# Tuning a minibinder against a bacterial AbiTii domain-containing protein

Target sequence: MFQDLKAKLLAGQIAFNQALPQALPHLRGKIADEKLLWLASELQGYSNAIEFYQTSDHNLPNYRIVPGTLRLMTADGQLLELRHPYAKRDHIFLSSPIAWIEEIANHNQQEANSLVEVPELTAFMTKNGGGVVCETTQAEVRRIIATFRNQFIDLLDQVEAKSGS

Starting binder, 75 residues: MSFFEKLREAYPALNVFSPKVILKAAEALEELGYEVDEEGRVRKVEENGSIIILDEEQIKAYLRYYALYLARRDQ

Predicted structure:
């Protein structure tokens, strides 16, 4: 059922923004609604789903939490200090679609640090023409990707096992 | 009325967020220098004298940030 898709995922030959739409139609009715919400949120990002997570017993995935520092990125690409009450170096939940995180993981493999947009704060701080980013490590970005890939493949394996037994 | 109460009165649509999220975001906005004026607008005067007025979508975006910030898995 998913053997070709899993092989492509393991080989790095398919991006998640292609893999998830291929899998999701075949998962409906076969996995719990919590798992469908998880995959849809990974595909689309968590900003649009946060109101649902607040009103349910479902938890946001811990692997999306990274140690990092919030920075203001100007329209011309300069990084400035962000003065914000809770902008201390701390743990930040990265809400972006998984495919955006995947692009960062693949594009900046030789750099030690990664900049990941924080779309909620970017929307809040619109006057600068730039954005708010989380400065974290490439290791953390790659860990998110690896963890999601493994959990996604495990889910596909579970669905196949139920269908094949 | 507190900033929190003024904010909720001016923007009833924010009540889709939990009171805890709204309170923490309100405290942070007040710390940043925002106030709710007599017309219900969330505004501040920056150091250079310019006035920033937040629209409802900016306020909602800030609340989403706090919802994510506070939404840790507590098991």
């Amino acid at each position: 059922m998913f053997q070709d898709l899993k092989a492509k995922l393991l080989a790095g030959q398919i991006a998640f923004n292609q893999a998830l739409p291929q899998a999701l139609p075949h998962l409906r009715g076969k996995i719990a609604d919590e798992k469908l919400l998880w995959l849809a949120s990974e595909l689309q990002g968590y900003s649009n789903a946060i109101e649902f997570y607040q009103t349910s017993d479902h938890n946001l995935p811990n692997y999306r939490i990274v140690p990092g520092t919030l920075r203001l990125m100007t329209a011309d690409g300069q990084l400035l200090e962000l003065r914000h009450p809770y902008a201390k170096r701390d743990h930040i939940f990265l809400s972006s679609p998984i495919a955006w995180i995947e692009e960062i993981a693949n594009h900046n493999q030789q750099e030690a640090n990664s900049l990941v947009e924080v779309p909620e704060l970017t929307a809040f701080m619109t006057k600068n023409g730039g954005g708010v980013v989380c400065e974290t490590t490439q290791a953390e970005v790659r860990r998110i990707i690896a963890t999601f890939r493994n959990q996604f493949i495990d889910l596909l394996d579970q669905v196949e096992a139920k269908s094949g037994s | 009325m507190s900033f929190f109460e003024k904010l909720r009165e001016a923007y009833p649509a924010l009540n889709v967020f939990s009171p805890k999220v709204i309170l923490k975001a309100a405290e942070a906005l007040e710390e940043l220098g925002y106030e709710v004026d007599e017309e219900g607008r969330v505004r501040k005067v920056e150091e250079n004298g310019s006035i920033i007025i937040l629209d409802e979508e900016q306020i909602k975006a800030y609340l989403r940030y706090y919802a994510l910030y506070l939404a840790r898995r507590d098991q």

One side of the target site includes Ile50, Glu51, Gln54, Leu60 and Phe93, and the other includes Pro85, Tyr86, Leu121 and Phe124. The binder's fourth helix spans both, while its third helix rests against target Pro85 and Phe124. None of these binders has been made or assayed, so all structures and outcomes are predictions.

Each mutant is built from, and compared with, the best design so far, called the reference. Replacements are always in the binder.

## The binder's loop and the edges of the site

S18R+L32M changes binder Ser18, a loop residue that only grazes target Gln54, and Leu32, which lies against target Pro85 and Phe124. The modelled interaction gets stronger, and both replacements enter the reference.

Arg18 packs against target Gln54 and hydrogen-bonds to the backbone of Tyr53, Gln54 and Ser56, while Met32 keeps the leucine's partners. Target Glu51 gains packing from binder Phe17 and a salt bridge from binder Arg64. Better anchoring of the loop is a plausible cause, though neither replacement is tested alone.

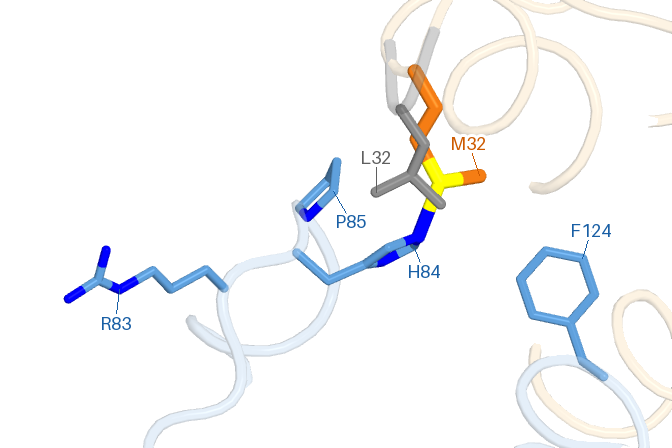
L32M beside target His84, Pro85 and Phe124, with the old side chain gray, the new one orange and target residues blue. Dashes in these pictures mark polar contacts in a single prediction; the text follows the consensus of the predictions, so the two can differ.

## The fourth helix and its neighbours

In F17T+L68K, the binder gives up Phe17, which touches target Glu51 and Gln54, and Leu68, which sits among target Ile50, Phe93 and Glu120. The pair is predicted to be very harmful. No reliable bound arrangement emerges, so new contacts cannot be read. Burying a lysine's charge may be costly even near a glutamate, and the lost aromatic ring may also matter.

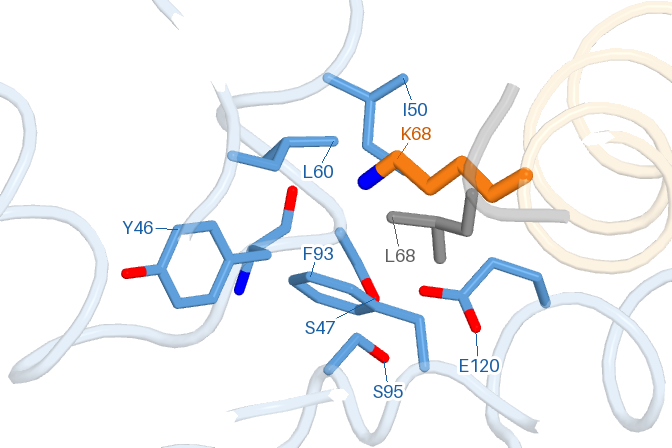
L68K overlaid on the reference pose, among target Tyr46, Ile50, Leu60, Phe93 and Glu120.

Y69N+R72I lies toward the end of the fourth helix. Binder Tyr69 packs against target Arg89 and hydrogen-bonds to it through its own backbone. Binder Arg72 touches target Ile65, hydrogen-bonds to His91 and sits near the like charge of Arg89. This mutant strengthens the modelled interaction and becomes the reference.

Asn69 keeps the Arg89 contacts and adds a hydrogen bond to the backbone of target Phe93, while Ile72 settles against target Ile65 and Phe93. Binder Leu68 also reaches target Leu60. The new bond, the nonpolar packing and relief of charge repulsion could each contribute.

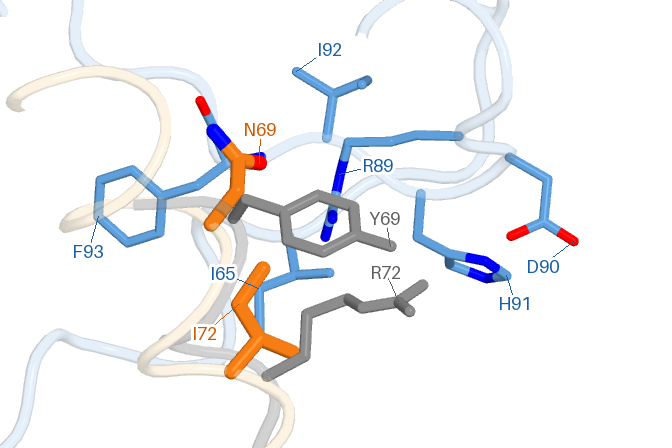
Y69N+R72I with target Ile65, Arg89, His91 and Phe93.

L68Y+N69Y replaces binder Leu68, enclosed by target Tyr46, Ile50, Leu60, Phe93 and Glu120, and Asn69, which bonds to target Arg89 and Phe93. The modelled interaction gets much weaker.

Tyr68 hydrogen-bonds to the backbone of target Tyr46 and Ser47, and Tyr69 to target Arg89, but the Phe93 bond disappears. In the binder's loop, Phe17 loses its packing and Arg18 its bond to target Ser56. The larger rings probably shift the binder, costing more than their new bonds repay.

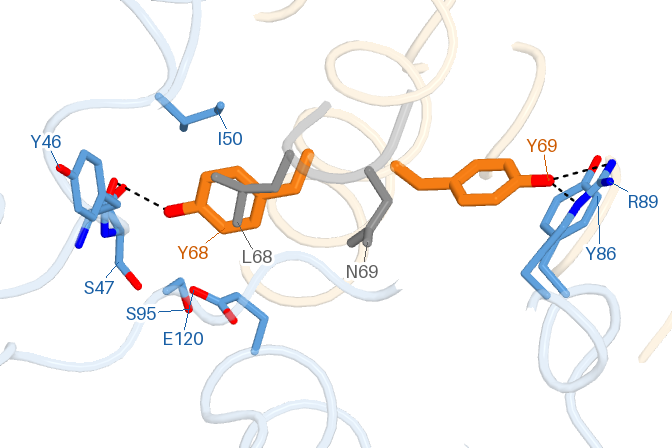
L68Y+N69Y with target Tyr46, Ser47, Ile50, Arg89 and Glu120.

A67W+N69W puts tryptophans in place of binder Ala67, which faces target Ile50 and Gln54, and Asn69, the partner of target Arg89 and Phe93. The combination is predicted to be harmful. Trp67 reaches further, to target Tyr53 and Leu60, while Trp69 keeps only packing against Arg89. The same loop contacts disappear, again suggesting that bulk here disturbs how the binder sits.

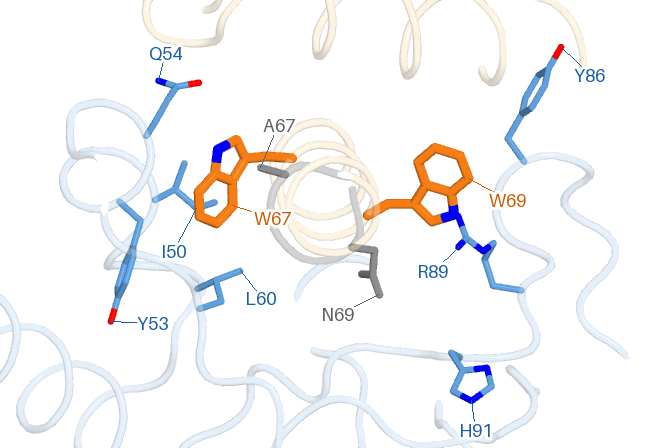
A67W+N69W with target Ile50, Tyr53, Gln54, Leu60 and Arg89.

## Around target Gln54, Pro85 and Ile65

R18T+A28L alters binder Arg18, hydrogen-bonded to target Gln54 and Ser56, and Ala28, which rests on target Pro85. The modelled interaction weakens. Thr18 still touches Gln54 but makes no hydrogen bonds to the target, Leu28 only brushes Pro85, and binder Arg64 loses its salt bridge. A looser loop or a poor fit of the leucine could be responsible.

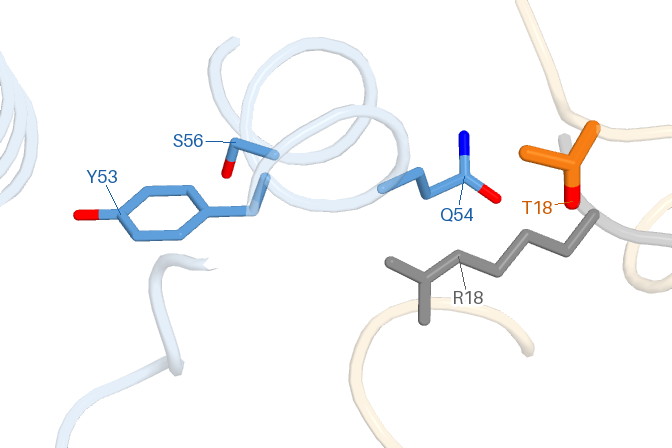
R18T with target Tyr53, Gln54 and Ser56.

Binder Ala67 touches target Ile50 and Gln54, while Ala71 hardly reaches target Leu60. Replacing them in A67G+A71R is predicted to be harmless but brings no gain, so the reference stays. Gly67 makes only faint contact, and Arg71 hydrogen-bonds to target Asn59. The effects may cancel, or both may be small.

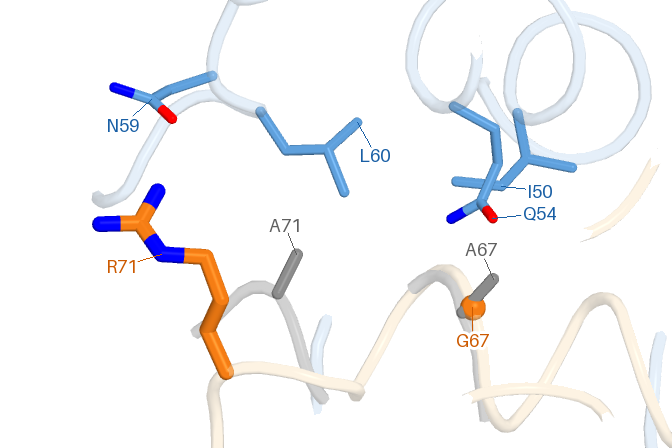
A67G+A71R with target Ile50, Gln54, Asn59 and Leu60.

I72M+R73K exchanges binder Ile72, packed against target Ile65 and Phe93, and Arg73, close to the positive charge of target Arg89. The modelled interaction is essentially unchanged, and the reference is kept. Met72 lies against target Ile65, His91 and Ile92, while Lys73 has no lasting partner. Position 72 seems to accept more than one nonpolar shape.

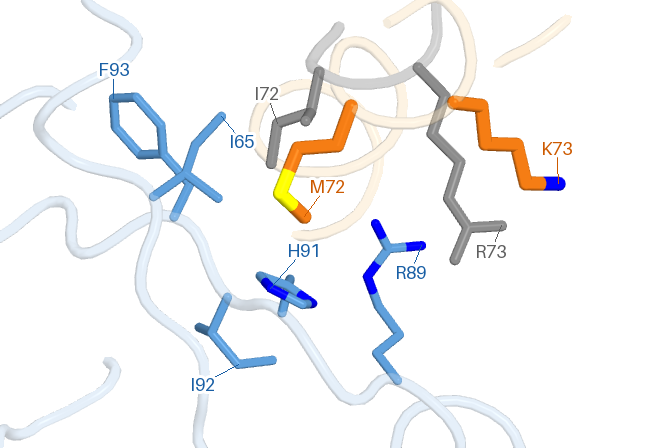
I72M+R73K with target Ile65, Arg89, His91, Ile92 and Phe93.

On the third helix, L29F+M32R changes binder Leu29, which touches target Phe124, and Met32, which now spans target His84, Pro85 and Phe124. The result is a weaker modelled interaction. Phe29 retains its contact, whereas Arg32 hydrogen-bonds to the backbone of target Arg83 and leaves Phe124. Lost nonpolar cover on that ring may be the cost, though crowding by Phe29 cannot be excluded.

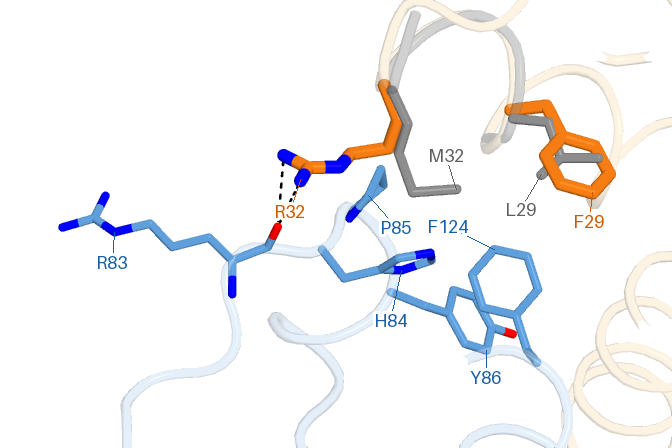
L29F+M32R with target Arg83, His84, Pro85 and Phe124.

R18S+N69Y restores two starting residues, replacing binder Arg18, bonded to target Gln54 and Ser56, and Asn69, bonded to target Arg89 and Phe93. The reversal is predicted to be harmful. Ser18 scarcely meets Gln54, and Tyr69 bonds to Arg89 but not Phe93. Since the binder still carries Met32 and Ile72, at least one of Arg18 and Asn69 appears useful in its own right.

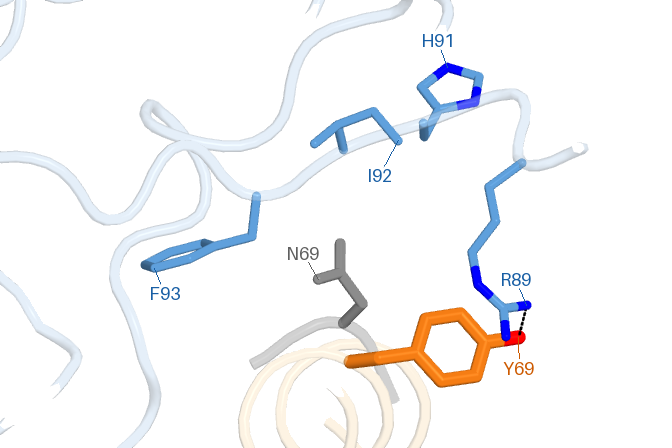
N69Y with target Arg89, His91, Ile92 and Phe93.

## Target Glu51 and the rim

F17A+R64Y involves two binder neighbours of target Glu51. Phe17 packs against it and target Gln54, while Arg64 forms a salt bridge with it and touches target Ile50. The modelled interaction becomes far weaker, and the binder finds no dependable placement. Alanine lacks the ring and tyrosine lacks the charge, so either loss could unsettle this patch.

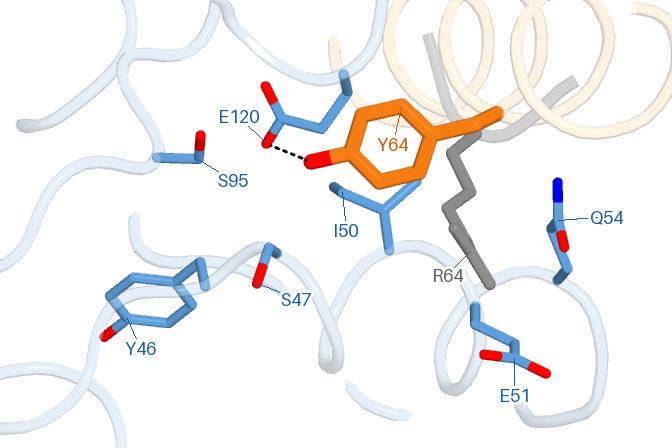
R64Y with target Ser47, Ile50, Glu51 and Glu120.

A28F+Q75F replaces binder Ala28, on target Pro85, and the terminal Gln75, hydrogen-bonded to target Asn62. Together they are predicted to be harmful. Phe28 stays against Pro85, but binder Met32 loses that contact. Phe75 trades the hydrogen bond for packing against target Asn62 and Ile65. These modest changes do not clearly explain the result.

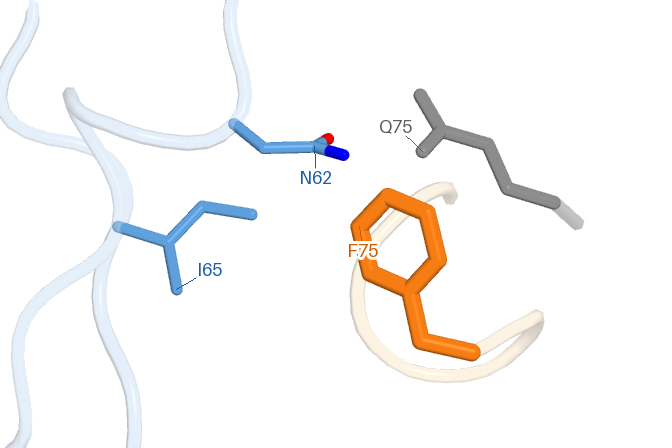
Q75F with target Asn62 and Ile65, the earlier binder overlaid on the mutant's pose.

## The patches at target Ile50 and Phe124

With L29Y+L68K, the binder changes Leu29, against target Phe124, and Leu68, in the pocket lined by target Tyr46, Ile50, Leu60, Phe93 and Glu120. The modelled interaction weakens sharply, leaving no trustworthy complex to inspect. Both mutants containing Lys68 behave this way, which points toward buried charge as a problem, although each carries a second replacement.

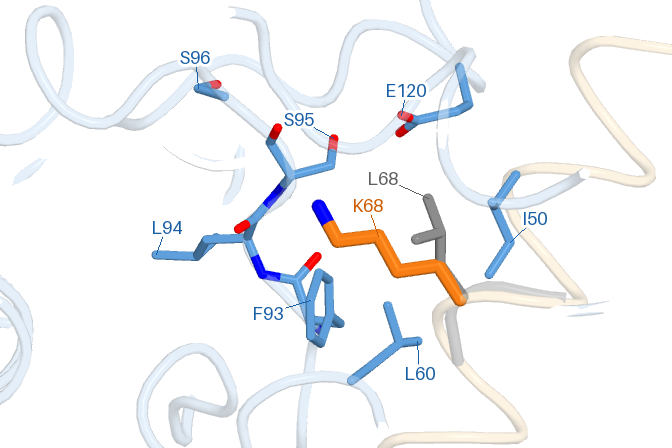
L68K overlaid on the reference pose, with target Ile50, Leu60, Phe93 and Glu120.

F17Y+A67Y places tyrosines at binder Phe17, which touches target Glu51 and Gln54, and Ala67, which touches target Ile50 and Gln54. The predicted harm is large.

Tyr17 packs against Ile50 and Gln54, leaving Glu51, and Tyr67 extends to target Tyr53 and Leu60. Binder Arg64 loses its salt bridge, and the backbone of binder Arg18 loses its bond to Gln54. The two rings may be competing for the same surface.

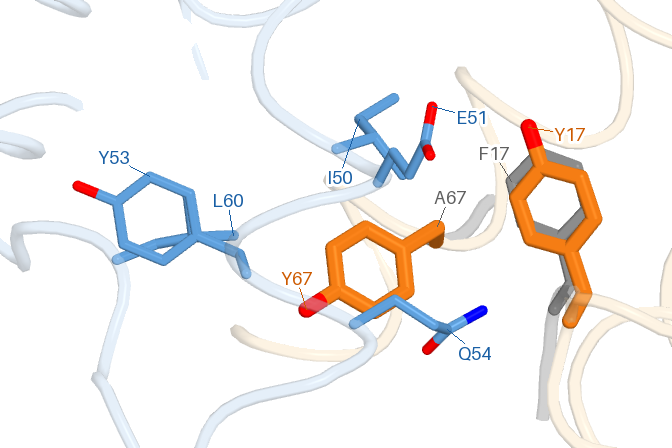
F17Y+A67Y with target Ile50, Glu51, Tyr53, Gln54 and Leu60.

R18L+Y62W swaps binder Arg18, bonded to target Gln54 and Ser56, and Tyr62, which lies against target Tyr86, Leu121 and Phe124. The modelled interaction holds about steady, and the reference remains.

Leu18 packs against Gln54 without hydrogen bonds, and Trp62 keeps the tyrosine's partners. The arginine's bonds therefore seem dispensable in this setting. Leucine packing may substitute for them, or the larger ring at 62 may offset their loss.

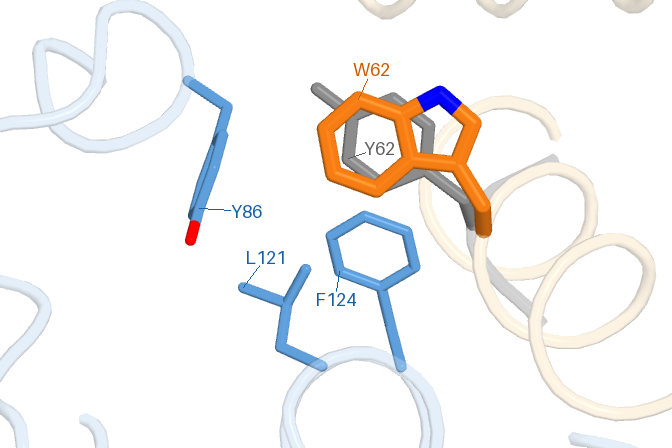
Y62W with target Tyr86, Leu121 and Phe124.

F17Q+Q58L acts on both sides of the site. Binder Phe17 meets target Glu51 and Gln54, while binder Gln58 bonds to the backbone of target Phe124 and also touches Thr126. This pair is predicted to be very harmful, and the binding geometry becomes uncertain. Every mutant lacking Phe17 fares badly, but leucine's inability to form a side-chain hydrogen bond at 58 may also count.

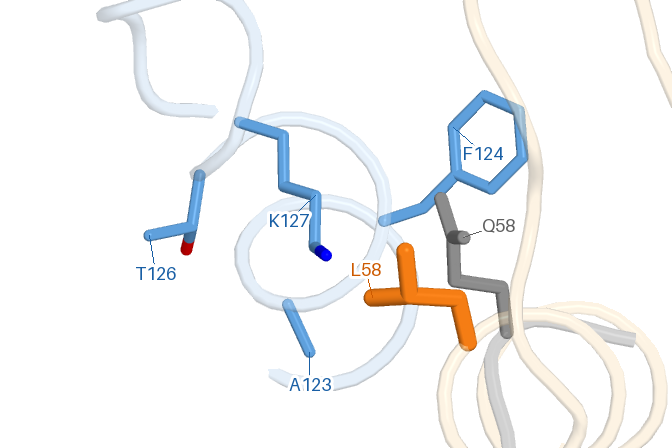
Q58L with target Ala123, Phe124, Thr126 and Lys127.

A67L+L68M changes binder Ala67, against target Ile50 and Gln54, and Leu68, in the pocket around target Ile50 and Phe93. The modelled interaction gets much weaker.

Both new residues keep the old partners, and Met68 adds target Ser47 and Ser95. However, binder Phe17 loses its packing and Arg18 its bond to target Ser56. Longer side chains in the middle of the interface probably hold the loop away from the target.

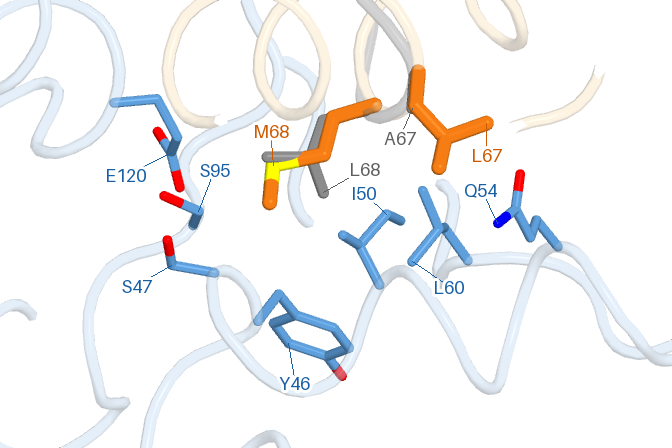
A67L+L68M with target Ser47, Ile50, Gln54, Leu60 and Ser95.

## The whole interface

The best design carries S18R+L32M+Y69N+R72I. Its modelled interaction is much stronger than that of the starting binder, and its interface is predicted with confidence.

Final binder: MSFFEKLREAYPALNVFRPKVILKAAEALEEMGYEVDEEGRVRKVEENGSIIILDEEQIKAYLRYYALNLAIRDQ

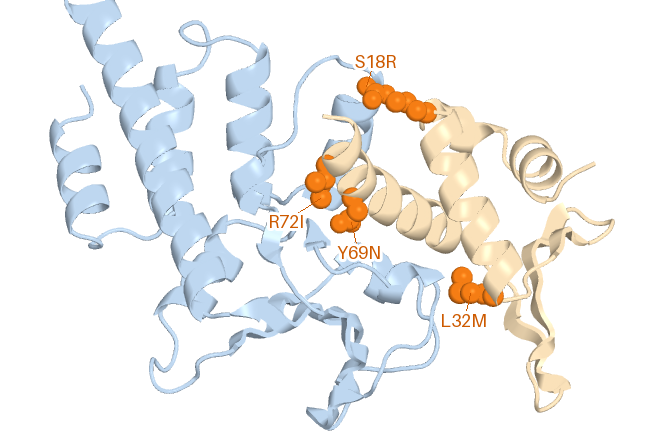
The final complex, with the target pale blue, the binder pale orange and side chains that differ from the start as orange spheres.

Because the replacements come in pairs, preferences at single positions are inferences. At the centre, the predictions favor binder Leu68 in the largely nonpolar pocket around target Ile50 and Phe93, flanked by a small residue at 67 and by Asn69, which can reach the target backbone. Nearby, they favor a nonpolar isoleucine or methionine at 72 against target Ile65.

Around target Glu51 and Gln54, they favor binder Phe17, a positive Arg64 and arginine at 18, although leucine there is tolerated alongside Trp62. Around target Phe124, they favor nonpolar Leu29 and Met32, an aromatic residue at 62 and the hydrogen-bonding Gln58.

The predictions disfavor lysine at 68, arginine at 32, replacing Phe17 and adding bulk at 67 to 69. A larger side chain in that stretch often gains local contacts while the binder's loop loses its own.